# Mutating a minibinder against a Chloroflexota nucleotidyltransferase domain

The surface covered by this binder ran from a partly hydrophobic helix face, across exposed tyrosines and arginines, to a cluster of aspartates. It belongs to a nucleotidyltransferase domain-containing protein from Chloroflexota. All structures and binding outcomes described here came from computation, with no experimental measurement behind them.

Target sequence: MTQTNLSVSASPPAPLKARYEDLRRIFREHGVVLAYLYGSQARGDAGPLSDVDIAVQFAPSLSDDERFQQRLHLIGELGHLFQRNDVYVADLDRASPLLRYYVYQEGVLLYCQDDRLRVRFEVTALRDYEDTRPLRRIRYHYVLQHYRGHRDVEQ

Starting binder, 93 residues: SDVYKDFSENQPDLYNTFKSIFDALDSVHPDNPERLNAMGEDEIVSLLEKAEELYKKLSETGGDDPDSRAIRLLTRNAIRFIRRLLRAKRAMQ

Folding the sequences together gives this model.
């Protein structure tokens, strides 16, 4: 479970629990299967004017138009939940390899419907980033030859 | 009915402009110098002008109902994000 950047040393009463339940409900109701906080809030270097950057993966059954419309709903509902007007929501299935890599590197998990989705995202984010850099392509090829092209265990 | 589905059906030209702005932002992280290097400053300025013009049109034709305000707020949030990109781009030069 991930909280906002404000930490509370005292016992967290019903308001913290309610925000966690509302956050999970909002993601679930809008077809989100995986969500991360990223950017300065996730790194812990946010200032008073820093945006809230959230990256989401939608259920594969949603069309492009449906994902866009749900993304807009998320911005509004998360803005209301956090009492902020600077929430940005990125769609991980439309994000560049470089953006996906930064989410992998610094992201704080907010929501995960199935841990295999998280693992697949993180593995593919690293692989796709390596494939878009010439020197990393050379190193990626070498790593695959060394480990004989390791793949996920099928079940 | 869904406010953004209604928006797309009733004002498709404005909706398509609105969506194109968000589509342009999908590949950009302001803290990412490699992707930001690939975008020209003129491209970011053009996107900002597009978003500001859209906001003006939405303000002139929209009502004070919650749905119209939500669409304008989202457009303002996009403008804020594009200005963040422009500042980051200029700081690199």

The binder's second helix laid Tyr15, Phe18 and Phe22 against the target's Phe68 and Leu72 patch, while its fifth helix brought Arg80 and Arg84 to the target's aspartates. Each candidate was made from, and compared with, the baseline, meaning the best design up to that point.

## 1. Leu25Phe

Leu25Phe, in the binder's second helix, was predicted to be strongly deleterious. The leucine had only grazed target Tyr88, and with phenylalanine the binder could not be placed reliably. There may have been too little room for a rigid ring, though so slight a contact explains little.

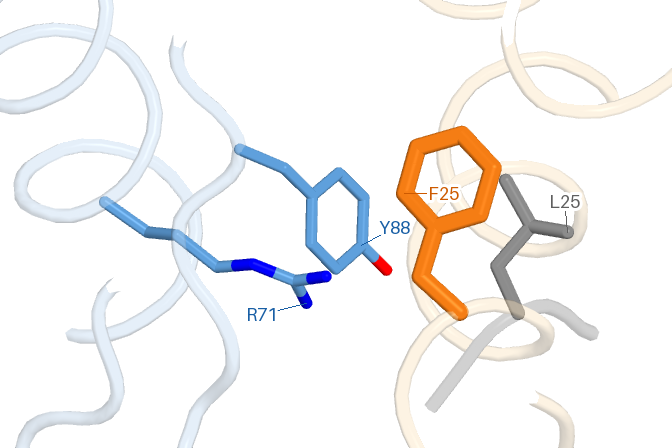
Leu25Phe laid onto the baseline pose near target Arg71 and Tyr88, with the old side chain gray, the new one orange and target residues blue. Each close-up shows one of several predicted models, with close polar atoms joined by dashes; the text counts only contacts that most of the models share.

## 2. Tyr4Phe

In the first helix, Tyr4Phe was computed to be highly unfavorable. The ring still lay against target Gln69, Leu72 and His73, but binder Asp2 stopped packing against His73, and binder Glu34 moved from target Leu98 to Tyr140. The missing hydroxyl had made no evident hydrogen bond to the target, so the size of the penalty went unexplained.

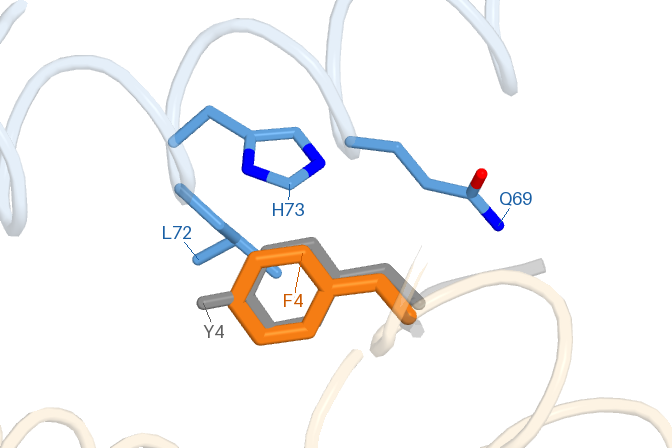
Tyr4Phe beside target Gln69, Leu72 and His73.

## 3. Asp2Tyr

The prediction for Asp2Tyr, in the binder's N-terminal loop, was severely deleterious. The aspartate had rested against target His73 and hydrogen-bonded to it, whereas the tyrosine variant gave no dependable complex. A small carboxylate probably suited that histidine better than a bulky phenol.

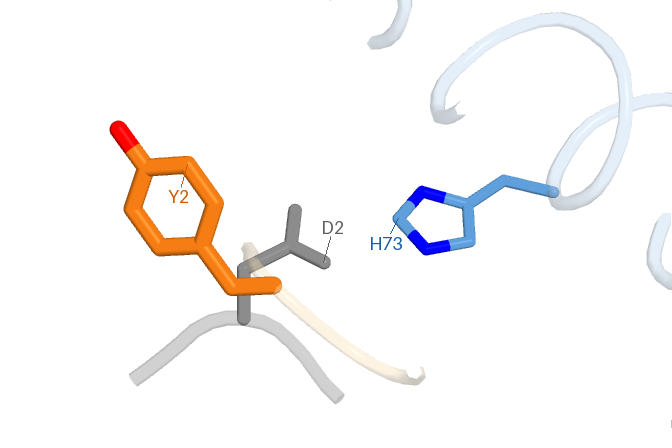
Asp2Tyr next to target His73.

## 4. His29Ser

His29Ser, in the loop after the second helix, was computed to be very unfavorable. The histidine had nestled against target Tyr38, Leu99 and Tyr102; with serine, the binder's position became uncertain. Serine was presumably too short to cover that surface.

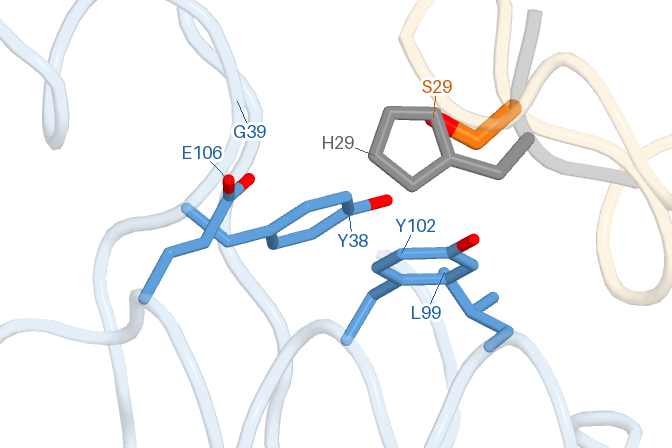
His29Ser among target Tyr38, Leu99, Tyr102 and Glu106.

## 5. Asp2Gln and Asp26Glu

Together, Asp2Gln and Asp26Glu were predicted to be strongly deleterious. Binder Asp2 had bonded to target His73, and Asp26, on the second helix, had formed salt bridges with target Arg71 and Arg94. No trustworthy arrangement emerged for the pair. Glutamate keeps the charge but may have overshot the arginines, while glutamine drops the charge altogether, so either could have been responsible.

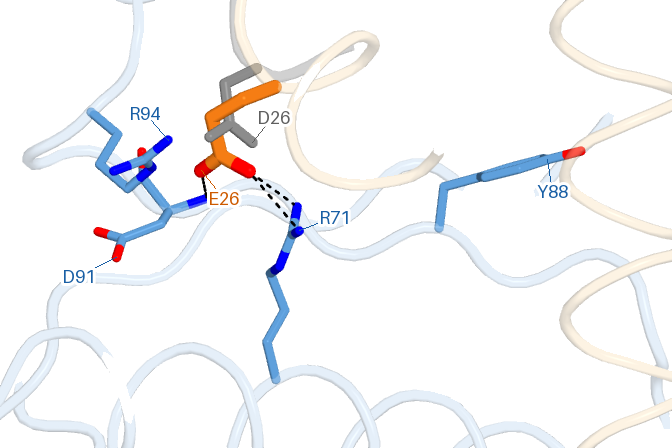
Asp26Glu with target Arg71, Tyr88, Asp91 and Arg94.

## 6. Phe22Tyr and Arg80Lys

This candidate combined Phe22Tyr with Arg80Lys and was computed to be highly unfavorable. Tyr22 kept the ring's contacts with target Phe68 and Leu72 and added Ile75, and the backbone of binder Leu25 gained a hydrogen bond to target Tyr88. Lys80 traded the arginine's salt bridges with target Asp51 and Asp86 for a hydrogen bond to Asn85. A hydroxyl in a hydrophobic patch could have been costly, as could the altered charge pairing, but the two were not separated.

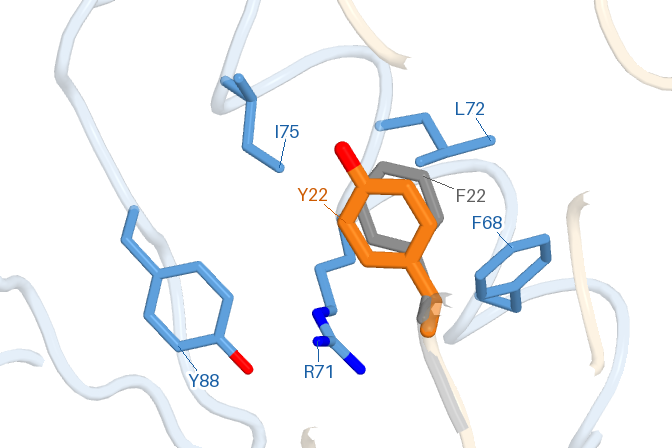
Phe22Tyr with target Phe68, Arg71, Leu72, Ile75 and Tyr88.

## 7. Arg84Leu

On the fifth helix, Arg84Leu was predicted to be severely deleterious. The arginine had formed salt bridges with target Asp51 and Asp53, and the leucine variant could not be positioned with any certainty. A hydrocarbon side chain likely offered those carboxylates nothing in return for the lost charge.

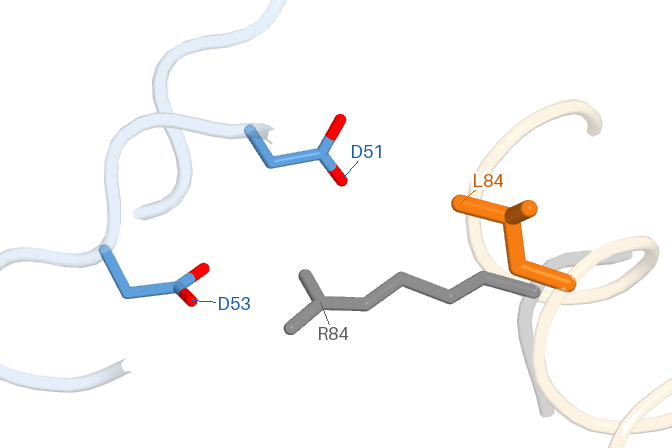
Arg84Leu laid onto the baseline pose, near target Asp51 and Asp53.

## 8. Asp2Lys and Tyr4Phe

Pairing Asp2Lys with Tyr4Phe was computed to be very unfavorable, leaving the starting design as the baseline. Both original residues had touched target His73, and the variant had no well-defined placement. Tyr4Phe had already fared badly alone, so the charge reversal evidently failed to rescue it, but its own cost could not be read.

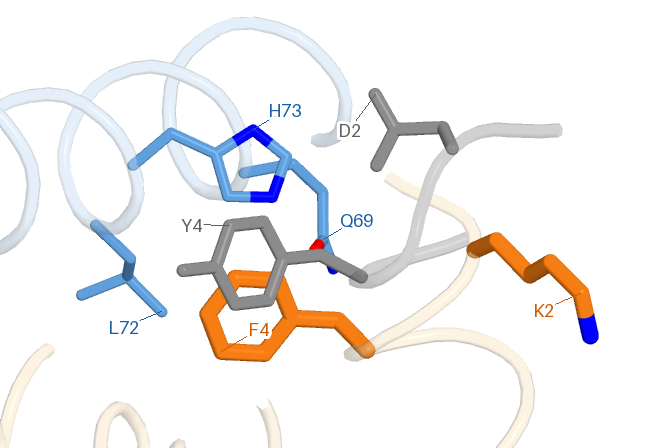
Tyr4Phe and Asp2Lys near target Gln69, Leu72 and His73.

## 9. Leu74Val

Leu74Val, on the fifth helix, was predicted to be beneficial and entered the baseline. Valine retained the leucine's contacts with target Leu72 and Ile75. A turn away, binder Asn77 newly met Ile75 and hydrogen-bonded to the backbone of target Val87. The shorter side chain may have let the helix settle more snugly while still covering the hydrophobic patch.

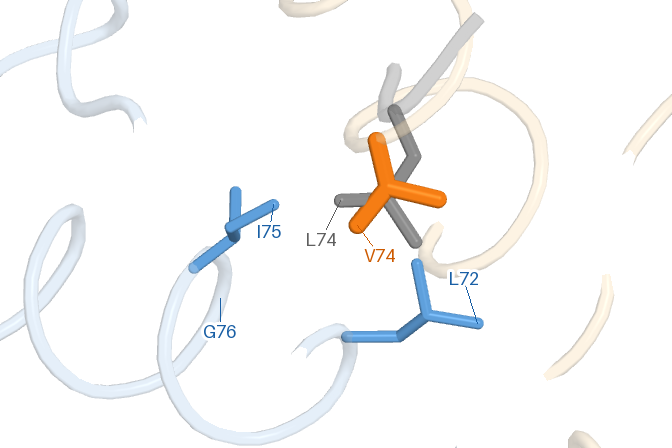
Leu74Val facing target Leu72, Ile75 and Gly76.

## 10. Tyr4His and Tyr15Arg

Against the new baseline, Tyr4His with Tyr15Arg was computed to be strongly unfavorable. Binder Tyr4 had covered target Gln69, Leu72 and His73, and Tyr15 had leaned on target Phe68. The double mutant yielded no reliable complex. More polar side chains plausibly matched this helix face poorly, though neither mutation could be singled out.

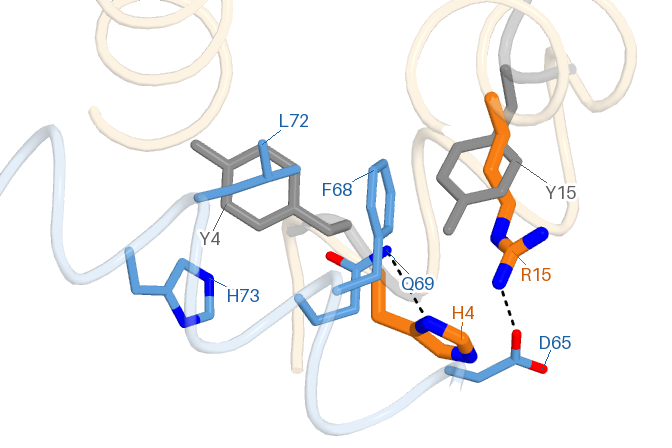
Tyr4His and Tyr15Arg along target Asp65, Phe68, Gln69, Leu72 and His73.

## 11. His29Arg

A deleterious effect was predicted for the loop mutation His29Arg. In this baseline the histidine touched target Tyr38 and Asp53 and hydrogen-bonded to the latter; arginine lay against Tyr102 instead. Binder Phe22 gained target Ile75, but binder Asn32 and Glu34 left target Leu98, and binder Val74 left target Leu72. Taken with the serine result, this suggested that the site preferred a compact ring.

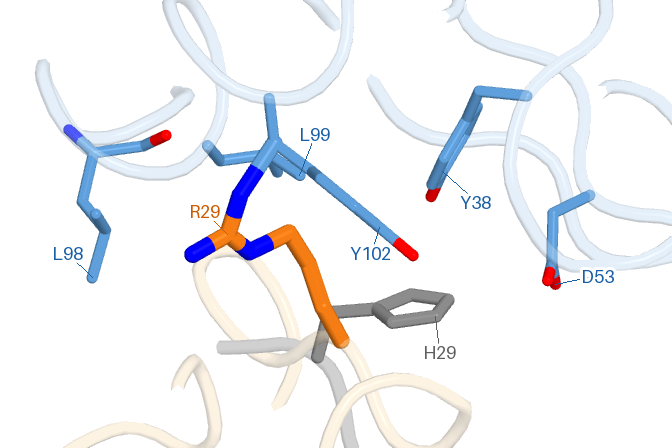
His29Arg among target Tyr38, Asp53, Leu98, Leu99 and Tyr102.

## 12. Arg84Asp

Reversing a charge with Arg84Asp was computed to be highly unfavorable. The salt bridges to target Asp51 and Asp53 vanished, and the new carboxylate sat close to Asp51. Binder Asp31 also approached Asp53, while binder Asn32, Val74 and Asn77 each lost some packing. As with leucine, the likeliest reading was that this acidic spot needed a positive partner.

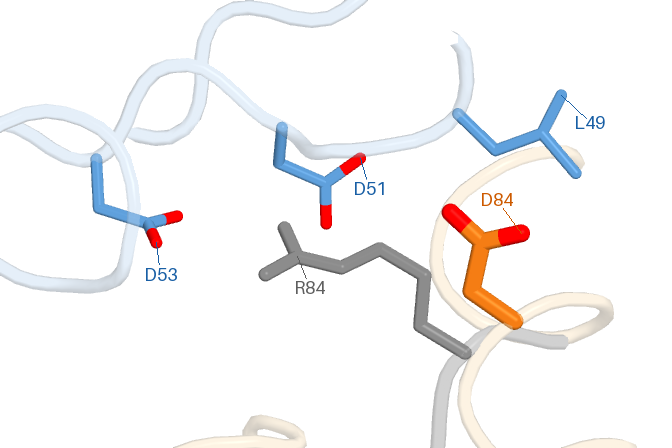
Arg84Asp beside target Leu49, Asp51 and Asp53.

## 13. Arg80Gln

Arg80Gln, a turn earlier on the same helix, was predicted to be neutral and was not kept. In this baseline the arginine rested on target Asp86 without a salt bridge, and glutamine merely brushed Asn85 and Asp86. Binder Phe22 picked up target Ile75. Charge apparently mattered much less here than at position 84.

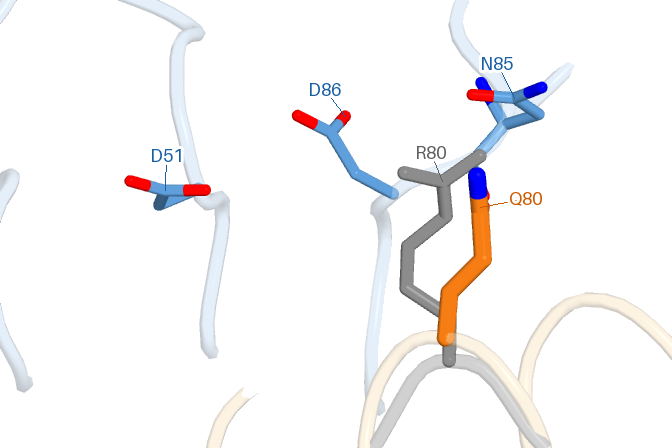
Arg80Gln near target Asp51, Asn85 and Asp86.

## 14. Asn32Val and Arg80Val

The computed effect of Asn32Val with Arg80Val was unfavorable. In the binder's loop, Val32 extended the asparagine's contact with target Leu98 to Leu99 and Tyr102, while Val80 stayed against target Asp86. Among other shifts, binder Asp31 came near the like-charged target Asp53. That repulsion, or valine's modest helix propensity at position 80, might have outweighed the added packing, but the contacts did not settle it.

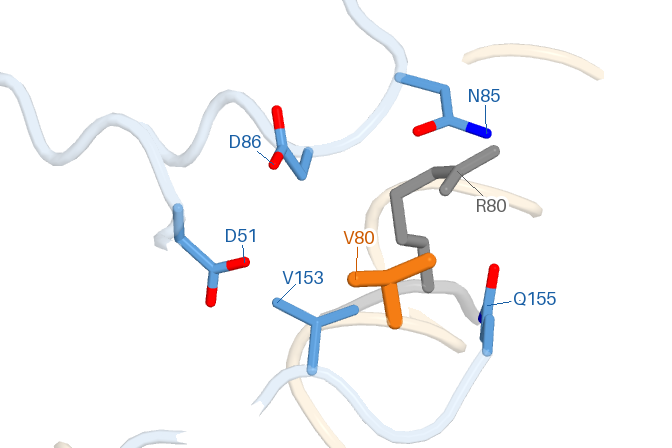
Arg80Val with target Asp51, Asn85, Asp86, Val153 and Gln155.

## 15. Asn77Tyr

Asn77Tyr, on the fifth helix, was predicted to be deleterious. Tyrosine kept the contact with target Ile75 and spread over Gly79, Asn85 and Val87, but the hydrogen bond to the target backbone moved from Val87 to Arg84. The short amide's bond to the Val87 strand was perhaps worth more than the extra surface covered.

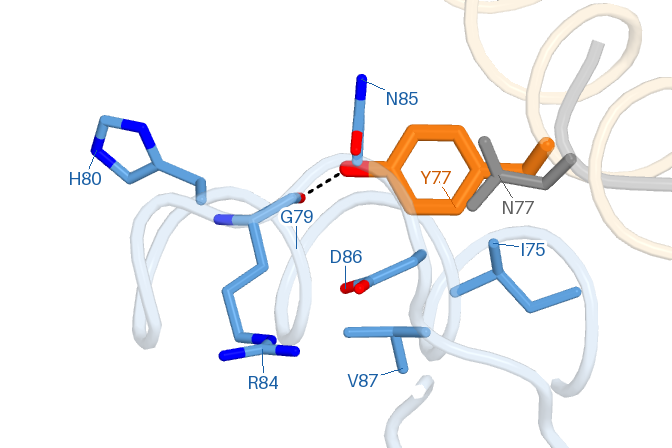
Asn77Tyr among target Ile75, Gly79, Arg84, Asn85 and Val87.

## 16. Phe18Leu and Asp23Tyr

Phe18Leu and Asp23Tyr, both on the second helix, were computed to be favorable together and were carried forward. Leu18 kept target Phe68 but gave up Leu72, and Tyr23 replaced a salt bridge to target Arg94 with packing against it. Binder Tyr15 gained hydrogen bonds to target Asp65 and Gln69, while binder His29 lost its bond to target Asp53 and binder Asn32 left target Leu98. Aromatic rings often sit well against arginine, and the smaller leucine may have let the helix shift, but the credit belonged to the pair.

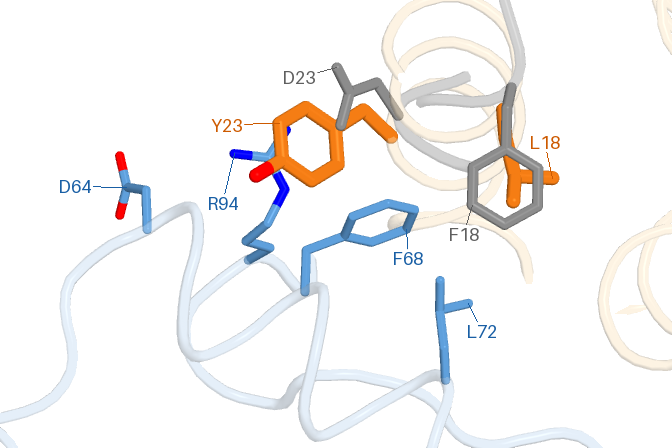
Phe18Leu and Asp23Tyr with target Asp64, Phe68, Leu72 and Arg94.

## The best design

The best design carried Phe18Leu, Asp23Tyr and Leu74Val. It was predicted to be far more favorable than the start, and its interface was modelled with confidence.

Final sequence: SDVYKDFSENQPDLYNTLKSIFYALDSVHPDNPERLNAMGEDEIVSLLEKAEELYKKLSETGGDDPDSRAIRLVTRNAIRFIRRLLRAKRAMQ

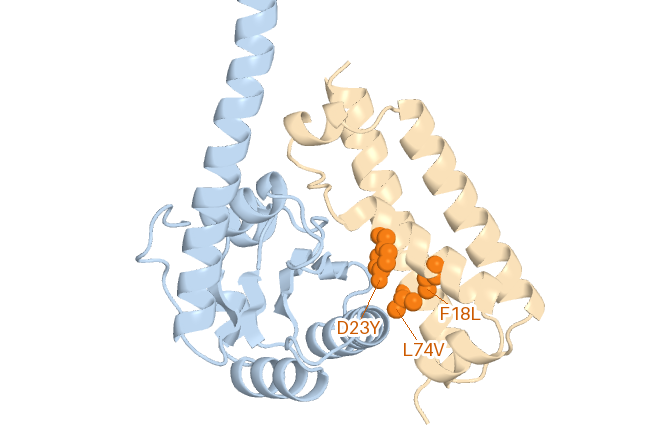
The whole final complex, with the target pale blue, the binder pale orange and side chains that differ from the start as orange spheres.

## What this target wants from a binder

Over the target's Phe68, Leu72 and Ile75, the predictions favored hydrophobic cover from binder Tyr4, Tyr15, Leu18, Phe22 and a compact Val74. At target Arg94 they favored binder Tyr23, tested only alongside Leu18, next to an Asp26 that paired with both Arg94 and Arg71.

Among polar positions, the clearest predicted preference was for binder Arg84 opposite target Asp51 and Asp53, whereas position 80 tolerated glutamine. The models also preferred binder Asp2 at target His73, the binder's His29 ring near target Tyr38, and its small Asn77 amide at the target's Val87 backbone.

The predictions argued against removing or reversing the charge at binder position 84, placing large aromatics at 2, 25 or 77, swapping His29 for serine or arginine, and removing the Tyr4 hydroxyl. Added contact alone was a poor guide to a better computed fit.